The target was the YdaS antitoxin of the YdaST toxin-antitoxin system from Burkholderiaceae.

Target sequence: MDMLNHTPNPNVAEALDLLGGDSAVARLLNVRPWAISKWRKSIPPGRVLWLAEQTGWRKTPHQLCPEIYPNERDGMPLSLQLAQVPA

Starting nanobody, numbered sequentially along the chain: QVQLVESGGGMVQPGGSLRLSCAASGFTFSTSGMSWVRRAPGKGPEWVSDIYGVFSIKYYADSVKGRFTISRDNAKNTLYLQMNSLKPEDTALYYCVKQSHYNGEWYYSWGQGTQVTVSS

Predicted complex (target, then binder):
């Protein structure tokens, strides 16, 4: 898609490392590790919510892809959005 | 397709303990987000706890922190809620809930619920 030098999002790399690295994530999706290593350059938009969820939302959709999830709590489950709202 | 069957409810005295179970089938259990939600008599649903991902990252409503523990056994496709130091305010129908997301939207599948009654 984009042929320009693209600065990788460090939150994606951190999310993959939290999950045990490319091989560990590949096993969860039943794909080869090389398919996951490409996410370090550019995560597929359709994988953002899945990756955030597997980190237990320690990396949010906003952190992983602010272009699609521009607000801090975008894409998070309702329970966590409501639970973090001040009384 | 998605099936969630709660069990383990009952009557207990204040200060007592119960362990709820939820037998799950029809989806990939180990990578799904799961929740416990409760409905007290005459009230709407109240979120209790969530568990996410293969590392079982856990979240709790303030009202149950320190007293309740969510867990799961991926080999048995079973979600648990250990409830300690129970109070009359914990009296409710407790539901196991599967969280799903599709096209950026959240969807929920509910079990039938198991009744917990805390009274002296």
């Amino acid at each position: 898609m984009d042929m320009l030098n693209h600065t990788p999002n460090p939150n994606v790399a951190e999310a993959l490392d939290l999950l045990g690295g490319d091989s560990a994530v590949a096993r969860l999706l039943n794909v080869r590790p090389w398919a996951i290593s490409k996410w370090r350059k550019s995560i597929p938009p359709g994988r953002v919510l899945w990756l955030a969820e597997q980190t237990g939302w320690r990396k949010t959709p906003h952190q992983l892809c602010p272009e699609i999830y521009p607000n801090e709590r975008d894409g998070m489950p309702l329970s966590l959005q409501l639970a973090q709202v001040p009384a | 397709q998605v099936q969630l069957v709660e069990s383990g409810g009952g009557m207990v005295q204040p200060g007592g303990s119960l362990r709820l179970s939820c037998a799950a089938s029809g989806f990939t259990f180990s990578t799904s987000g799961m929740s416990w939600v409760r409905r007290a008599p005459g009230k709407g649903p109240e979120w209790v706890s969530d568990i996410y991902g293969v590392f079982s990252i856990k979240y709790y409503a303030d009202s149950v922190k320190g007293r309740f523990t969510i867990s799961r056994d991926n080999a048995k496709n079973t979600l648990y809620l250990q409830m300690n130091s129970l109070k009359p305010e914990d009296t409710a129908l407790y539901y196991c809930v599967k969280q799903s997301h599709y096209n950026g939207e959240w969807y929920y599948s509910w079990g039938q619920g198991t009744q917990v009654t805390v009274s002296s």

All structures and binding outcomes were computed, not measured.

## Round 1

I57K+Y59W changed the binder's CDR2, where Ile57 contacted target Gly56 and Arg58, and Tyr59 touched target Leu80 and hydrogen-bonded to the Gly56 backbone. In simulations, the variant bound far less favorably than the starting design, which remained the incumbent. No reliable binding geometry emerged, possibly because tryptophan lacks tyrosine's hydroxyl or because lysine was repelled by target Arg58.

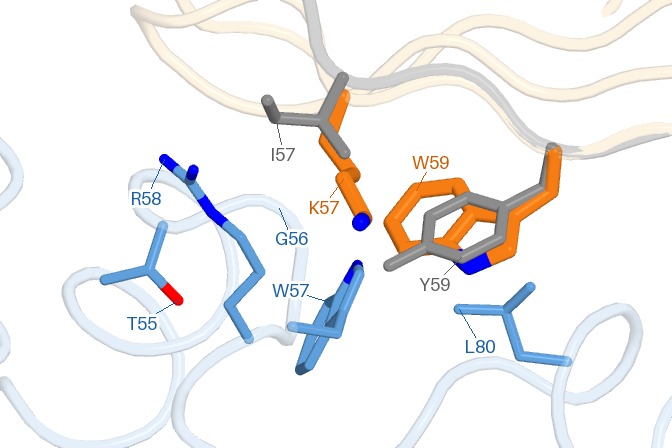
I57K+Y59W overlaid on the earlier pose near target Gly56, Arg58 and Leu80, with old side chains gray, new ones orange and target residues blue. Throughout, dashed lines are the polar contacts of just the one model drawn; the description keeps to bonds found in a majority of the models.

## Round 2

F29I+G33A altered CDR1, where Phe29 made no lasting target contact and the Gly33 backbone hydrogen-bonded to target Glu53. According to the prediction, the pair made the binder far worse at holding the target. Its placement was uncertain; an added methyl may have crowded the backbone contact, or isoleucine may have reshaped the loop.

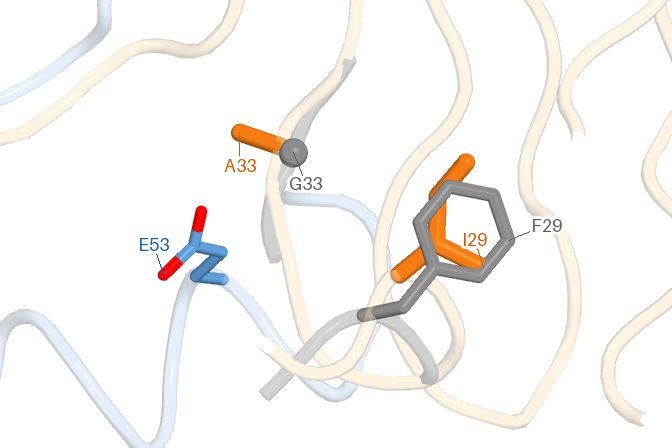
F29I+G33A overlaid on the earlier pose beside target Glu53.

## Round 3

S32H+Y52R replaced Ser32, which grazed target Glu53, and Tyr52, which lay against target Trp57, Pro77 and Leu80 and hydrogen-bonded to Ser79. The variant was predicted to underperform the incumbent by a wide margin. No dependable complex resulted, and charged arginine may have suited this largely nonpolar patch poorly.

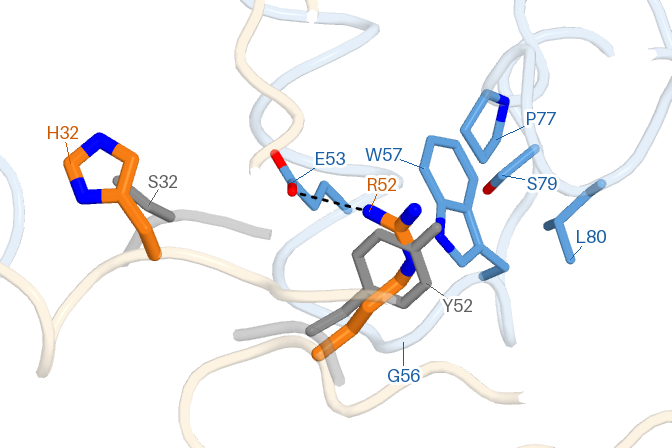
S32H+Y52R with target Glu53, Trp57 and Pro77.

## Round 4

Y52D+Y59H removed two tyrosines that both touched target Leu80 and hydrogen-bonded to target Ser79 and Gly56, respectively. Simulated binding was much less favorable than the incumbent's. New contacts could not be assigned, but the shorter side chains probably sacrificed nonpolar surface and hydrogen-bonding reach.

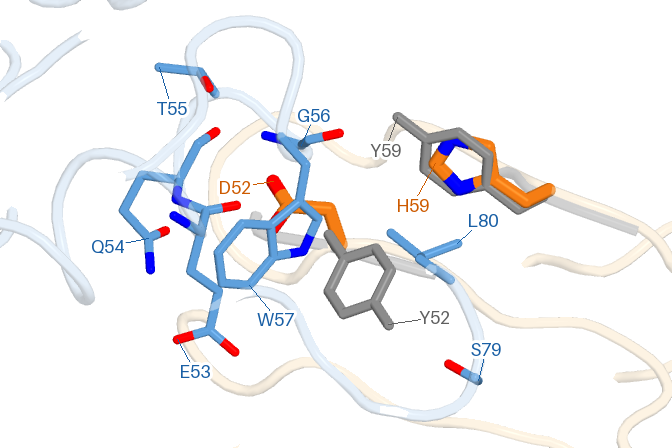
Y52D+Y59H overlaid on the earlier pose near target Gly56, Ser79 and Leu80.

## Round 5

V54I+I57V lengthened Val54, which rested on target Leu28, and shortened Ile57, which contacted target Gly56 and Arg58. According to the prediction, the variant held the target better, and it became the incumbent.

Binder Ile54 still met target Leu28, while binder Val57 retained only the Gly56 contact. Binder Thr31 and Tyr52 gained packing against target Gln54 and Glu53, respectively. The loops may have seated more closely, although neither mutation could be credited alone.

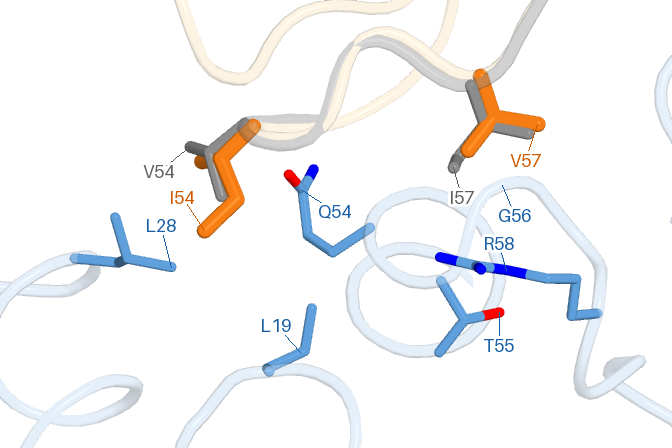
V54I+I57V with target Leu28, Gly56 and Arg58.

## Round 6

Y52H+I54S replaced the tyrosine spanning target Glu53, Trp57, Pro77, Ser79 and Leu80, and the isoleucine on target Leu28. The variant fell far short of the incumbent in predicted binding. It lacked a credible pose, plausibly because smaller, more polar residues covered both hydrophobic patches poorly.

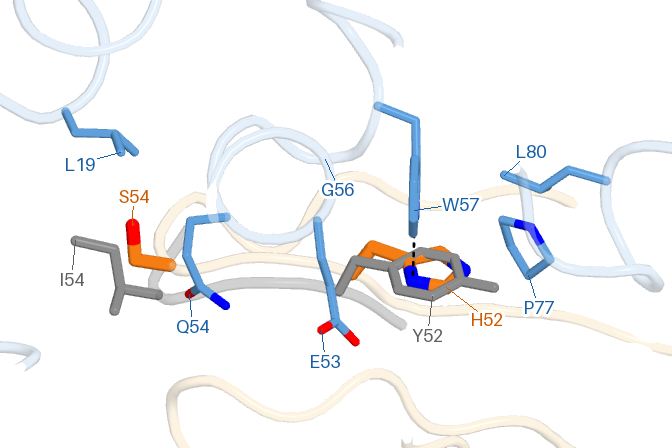
Y52H+I54S with target Glu53, Trp57 and Pro77.

## Round 7

G33L+Y59W enlarged two residues that hydrogen-bonded to target Glu53 and Gly56, respectively. In simulations, the variant bound far less favorably than the incumbent. The interface was unresolved. Both positions had now appeared in two losing pairs, suggesting limited room without isolating either.

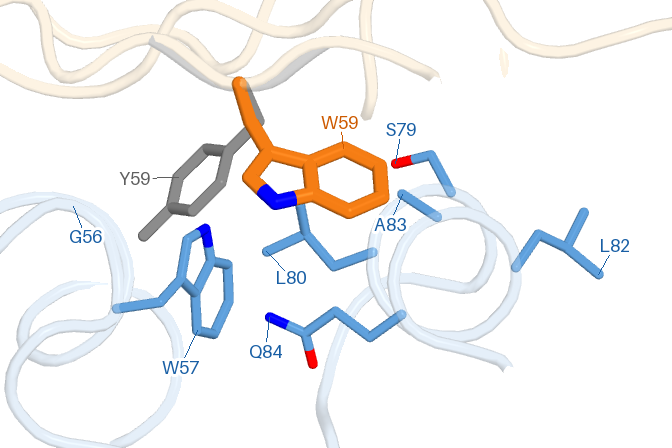
Y59W overlaid on the earlier pose near target Gly56 and Leu80.

## Round 8

T31M+G33Y changed CDR1 residues whose backbones hydrogen-bonded to target Gln54 and Glu53, respectively. The mutations left the binder much worse at holding the target in the prediction. No trustworthy pose was found. Backbone hydrogen bonds require a close approach, which the larger side chains may have blocked.

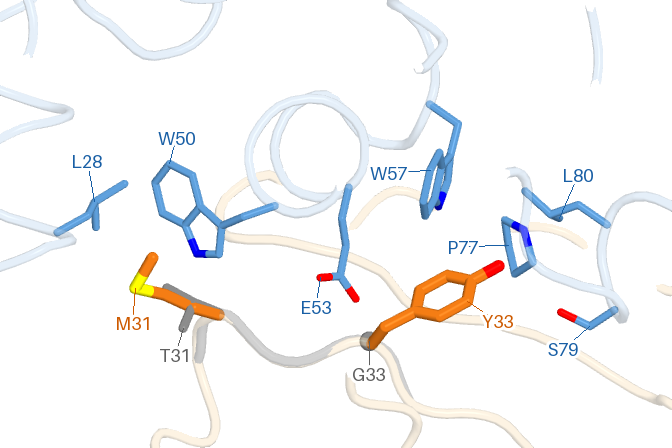
T31M+G33Y overlaid on the earlier pose near target Leu28, Glu53 and Trp57.

## Round 9

Y52M+W106N removed two rings that contacted target Trp57 and Pro77. Trp106, in CDR3, also touched target Met76 and hydrogen-bonded to the Gly75 and Met76 backbones. The variant greatly underperformed the incumbent in the calculation. It could not be placed reliably, perhaps because too much aromatic packing was lost.

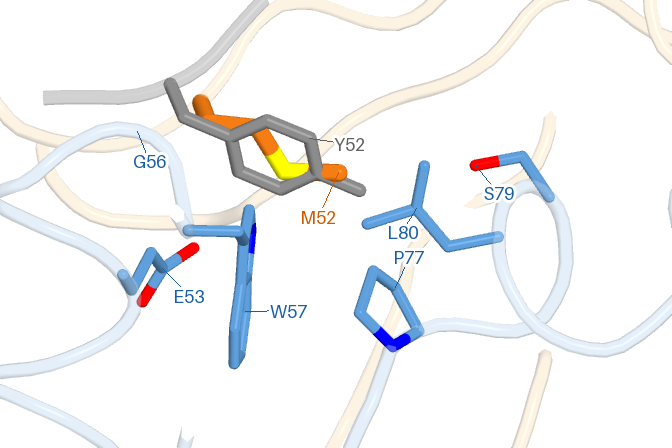
Y52M with target Trp57, Pro77 and Leu80.

## Round 10

H101Y+W106Y replaced the same tryptophan along with binder His101, which rested on target Leu49 and Trp50 and hydrogen-bonded to Glu53. Modelled binding was far less favorable than the incumbent's. Contacts remained uncertain, but aromatic character alone apparently did not satisfy at least one position.

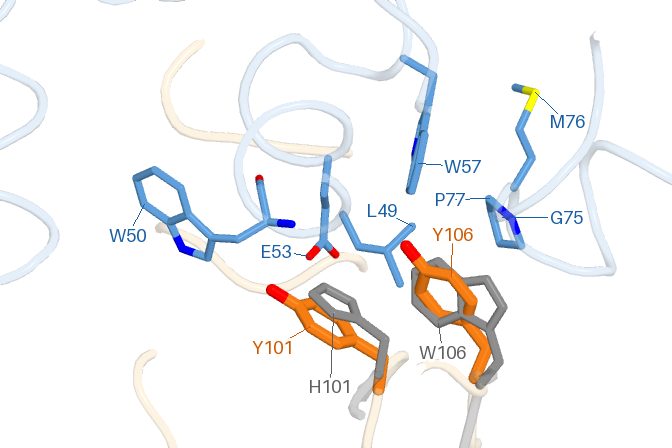
H101Y+W106Y with target Trp50, Glu53 and Trp57.

## Round 11

F55N+W106F changed Phe55, which touched target Leu19, and Trp106, which engaged target Trp57 and the Gly75–Pro77 loop. The pair improved the binder's predicted hold on the target and was carried forward.

Binder Asn55 hydrogen-bonded to the target Leu18 backbone. Binder Phe106 packed against the same four target residues but lacked tryptophan's hydrogen bonds, and binder Tyr52 traded target Glu53 for Gly56. The new hydrogen bond and retained ring packing may together have outweighed the losses.

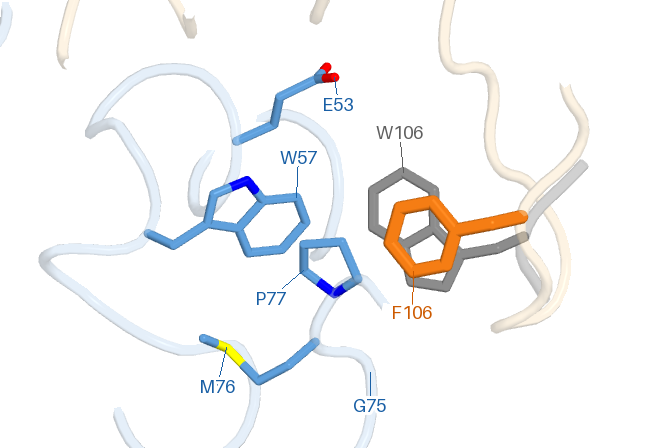
W106F with target Trp57, Gly75, Met76 and Pro77.

## Round 12

T31V+V57L replaced Thr31, whose backbone bonded to target Gln54, and Val57, which lay on target Gly56. The variant was predicted to trail the incumbent by a large margin. No reliable structure was available to explain why such modest substitutions cost so much.

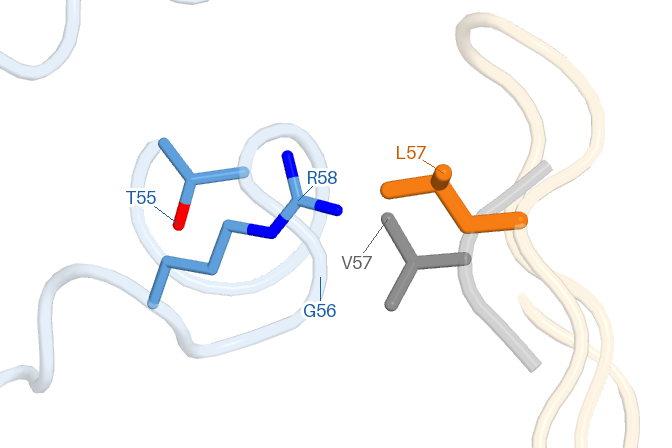
V57L with target Thr55, Gly56 and Arg58.

## Round 13

I54V+G104L altered Ile54, by then only brushing target Leu28 and Gln54, and Gly104, which skimmed target Leu49. In simulations, the variant bound far less favorably than the incumbent.

Binder Val54 and Leu104 contacted target Leu28 and Tyr69, respectively, while binder Tyr52 and Tyr108 gained hydrogen bonds to target Ser79 and the Leu78 backbone. These added contacts did not explain the decline; losing glycine may have strained CDR3.

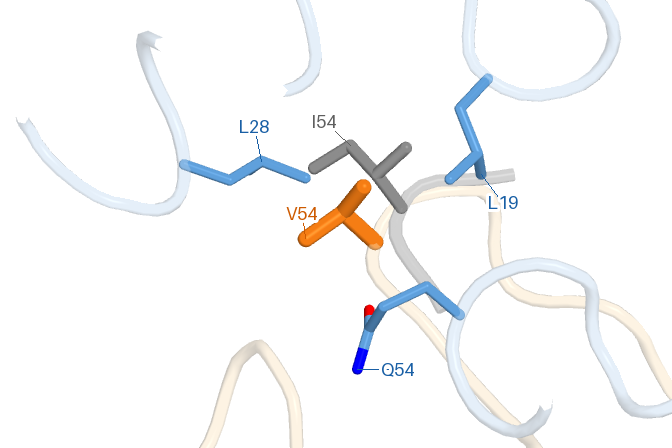
I54V with target Leu19, Leu28 and Gln54.

## Round 14

S32Y+H101F changed two neighbors of target Glu53: Ser32 grazed it and His101 hydrogen-bonded to it. According to the prediction, the binder became far worse at holding the target. Its position was poorly defined, possibly because phenylalanine cannot donate a hydrogen bond to the carboxylate.

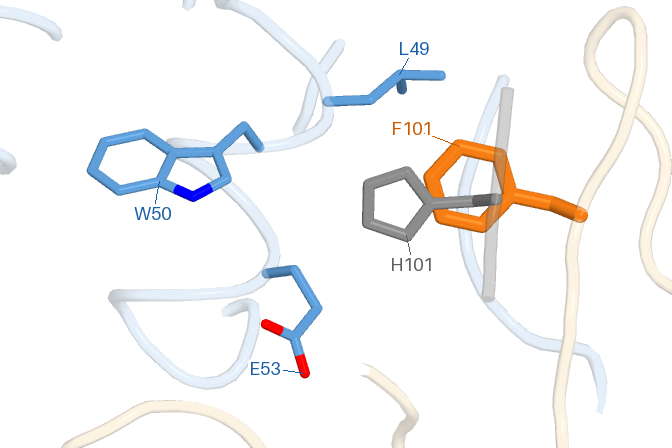
H101F with target Leu49, Trp50 and Glu53.

## Round 15

N55L+F106W replaced Asn55, bonded to the target Leu18 backbone, and Phe106, seated against target Trp57 and Gly75–Pro77. The variant was predicted to outbind the incumbent and succeeded it.

Binder Leu55 contacted target Leu18 and Leu19, and the restored tryptophan combined ring packing with a hydrogen bond to the target Gly75 backbone. Binder Tyr52 left target Gly56 and regained Glu53, Pro77 and the Ser79 bond. Either the aliphatic match to two leucines or the indole's hydrogen bond could have contributed.

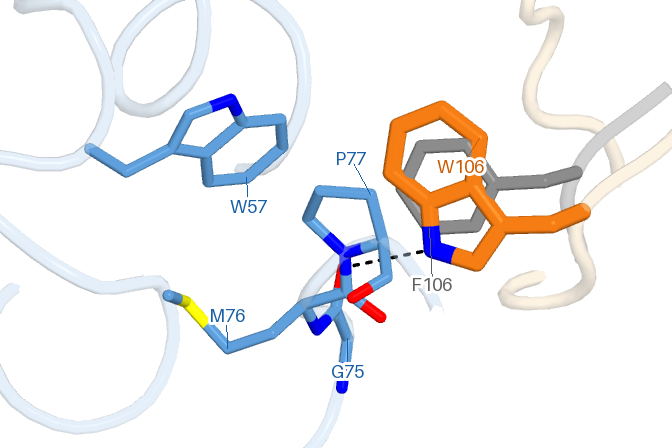
F106W with target Trp57, Gly75, Met76 and Pro77.

## Round 16

G53Q+H101F replaced Gly53, in marginal contact with target Glu53 and Gln54, and His101, which engaged target Leu49, Trp50 and Glu53. Simulated binding was much less favorable than the incumbent's. No convincing complex emerged; the missing histidine bond was again a candidate cause, as was crowding by glutamine.

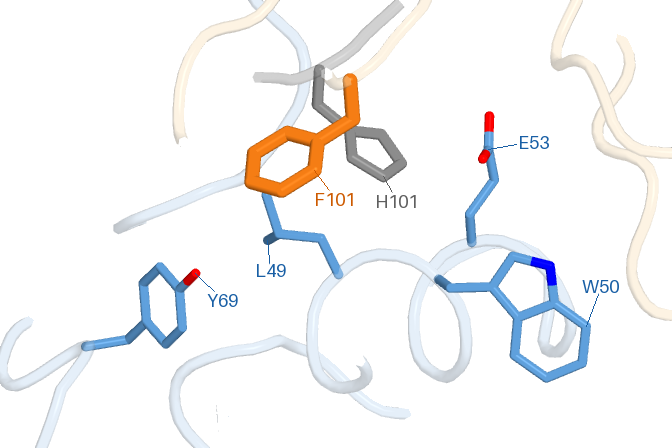
H101F overlaid on the earlier pose near target Leu49, Trp50 and Glu53.

## Round 17

S32Y+K58L changed Ser32, which scarcely reached target Glu53, and Lys58, which had no persistent target contact. The mutations made the binder worse at holding the target in the prediction.

Binder Tyr32 and Leu58 only brushed target Glu53 and Pro86, respectively, and binder Tyr52 lost its Glu53 packing, perhaps explaining the decline. Because a defined pose survived S32Y here, H101F seemed the likelier disruption in round 14.

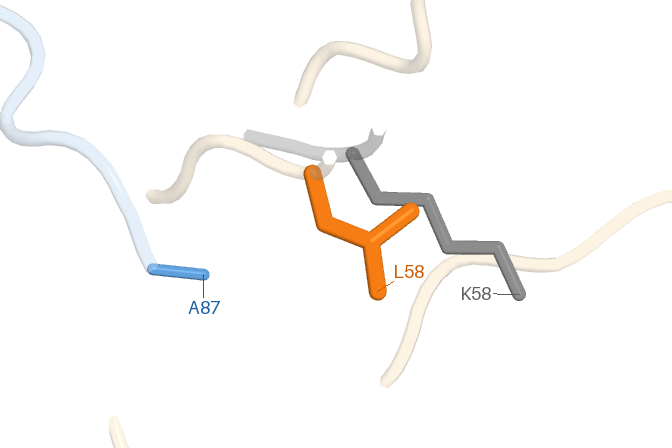
K58L with target Ala87.

## Round 18

G33K+V57H replaced Gly33, backbone-bonded to target Glu53, and Val57, which rested on target Gly56. The variant's predicted binding fell far below the incumbent's. Its contacts were indeterminate, but added bulk may have outweighed any attraction between lysine and the glutamate.

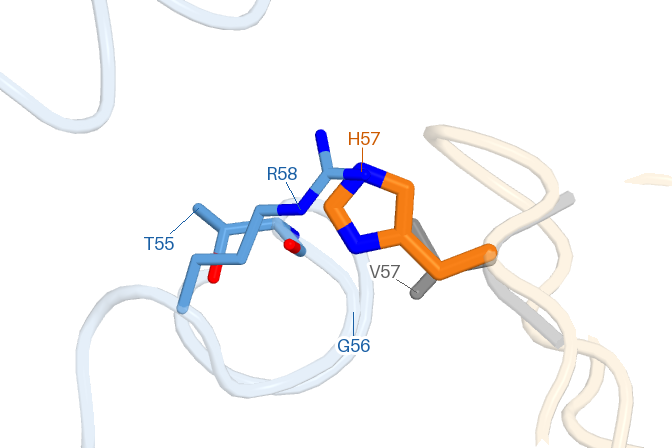
V57H overlaid on the earlier pose near target Gly56 and Arg58.

## Final design and target preferences

The best design came from round 15 and differed from the start by V54I+F55L+I57V. Its predicted binding was far better than the start's, with moderate confidence in the interface.

Final sequence: QVQLVESGGGMVQPGGSLRLSCAASGFTFSTSGMSWVRRAPGKGPEWVSDIYGILSVKYYADSVKGRFTISRDNAKNTLYLQMNSLKPEDTALYYCVKQSHYNGEWYYSWGQGTQVTVSS

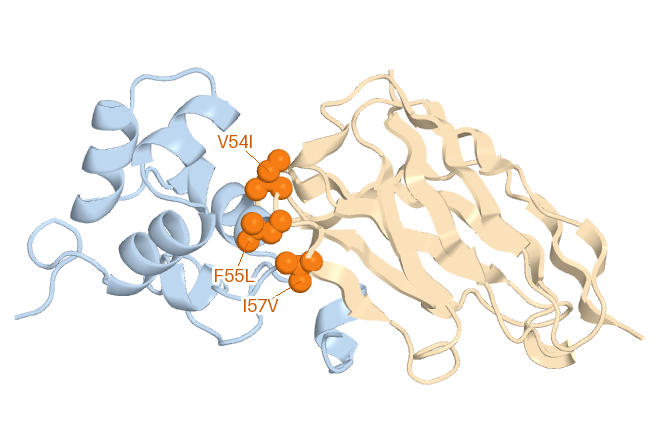
The final complex, with the target pale blue, the binder pale orange and the V54I+F55L+I57V side chains as orange spheres.

The predictions favored aliphatic CDR2 residues: Ile54 on target Leu28, Leu55 on target Leu18 and Leu19, and compact Val57 on target Gly56. They also favored rings that both packed and hydrogen-bonded, with binder Tyr52, Tyr59, His101 and Trp106 bonding to target Ser79, Gly56, Glu53 and Gly75, respectively. Phenylalanine was also accommodated at binder position 106. The binder's Thr31 and Gly33 backbones met target Gln54 and Glu53, while framework Trp47 and Asp50 engaged target Ser79.

The predictions disfavored every variant that replaced binder Gly33, Tyr52, Tyr59 or His101, or put lysine, leucine or histidine at position 57. Because all mutations came in pairs, these individual preferences remained inferences.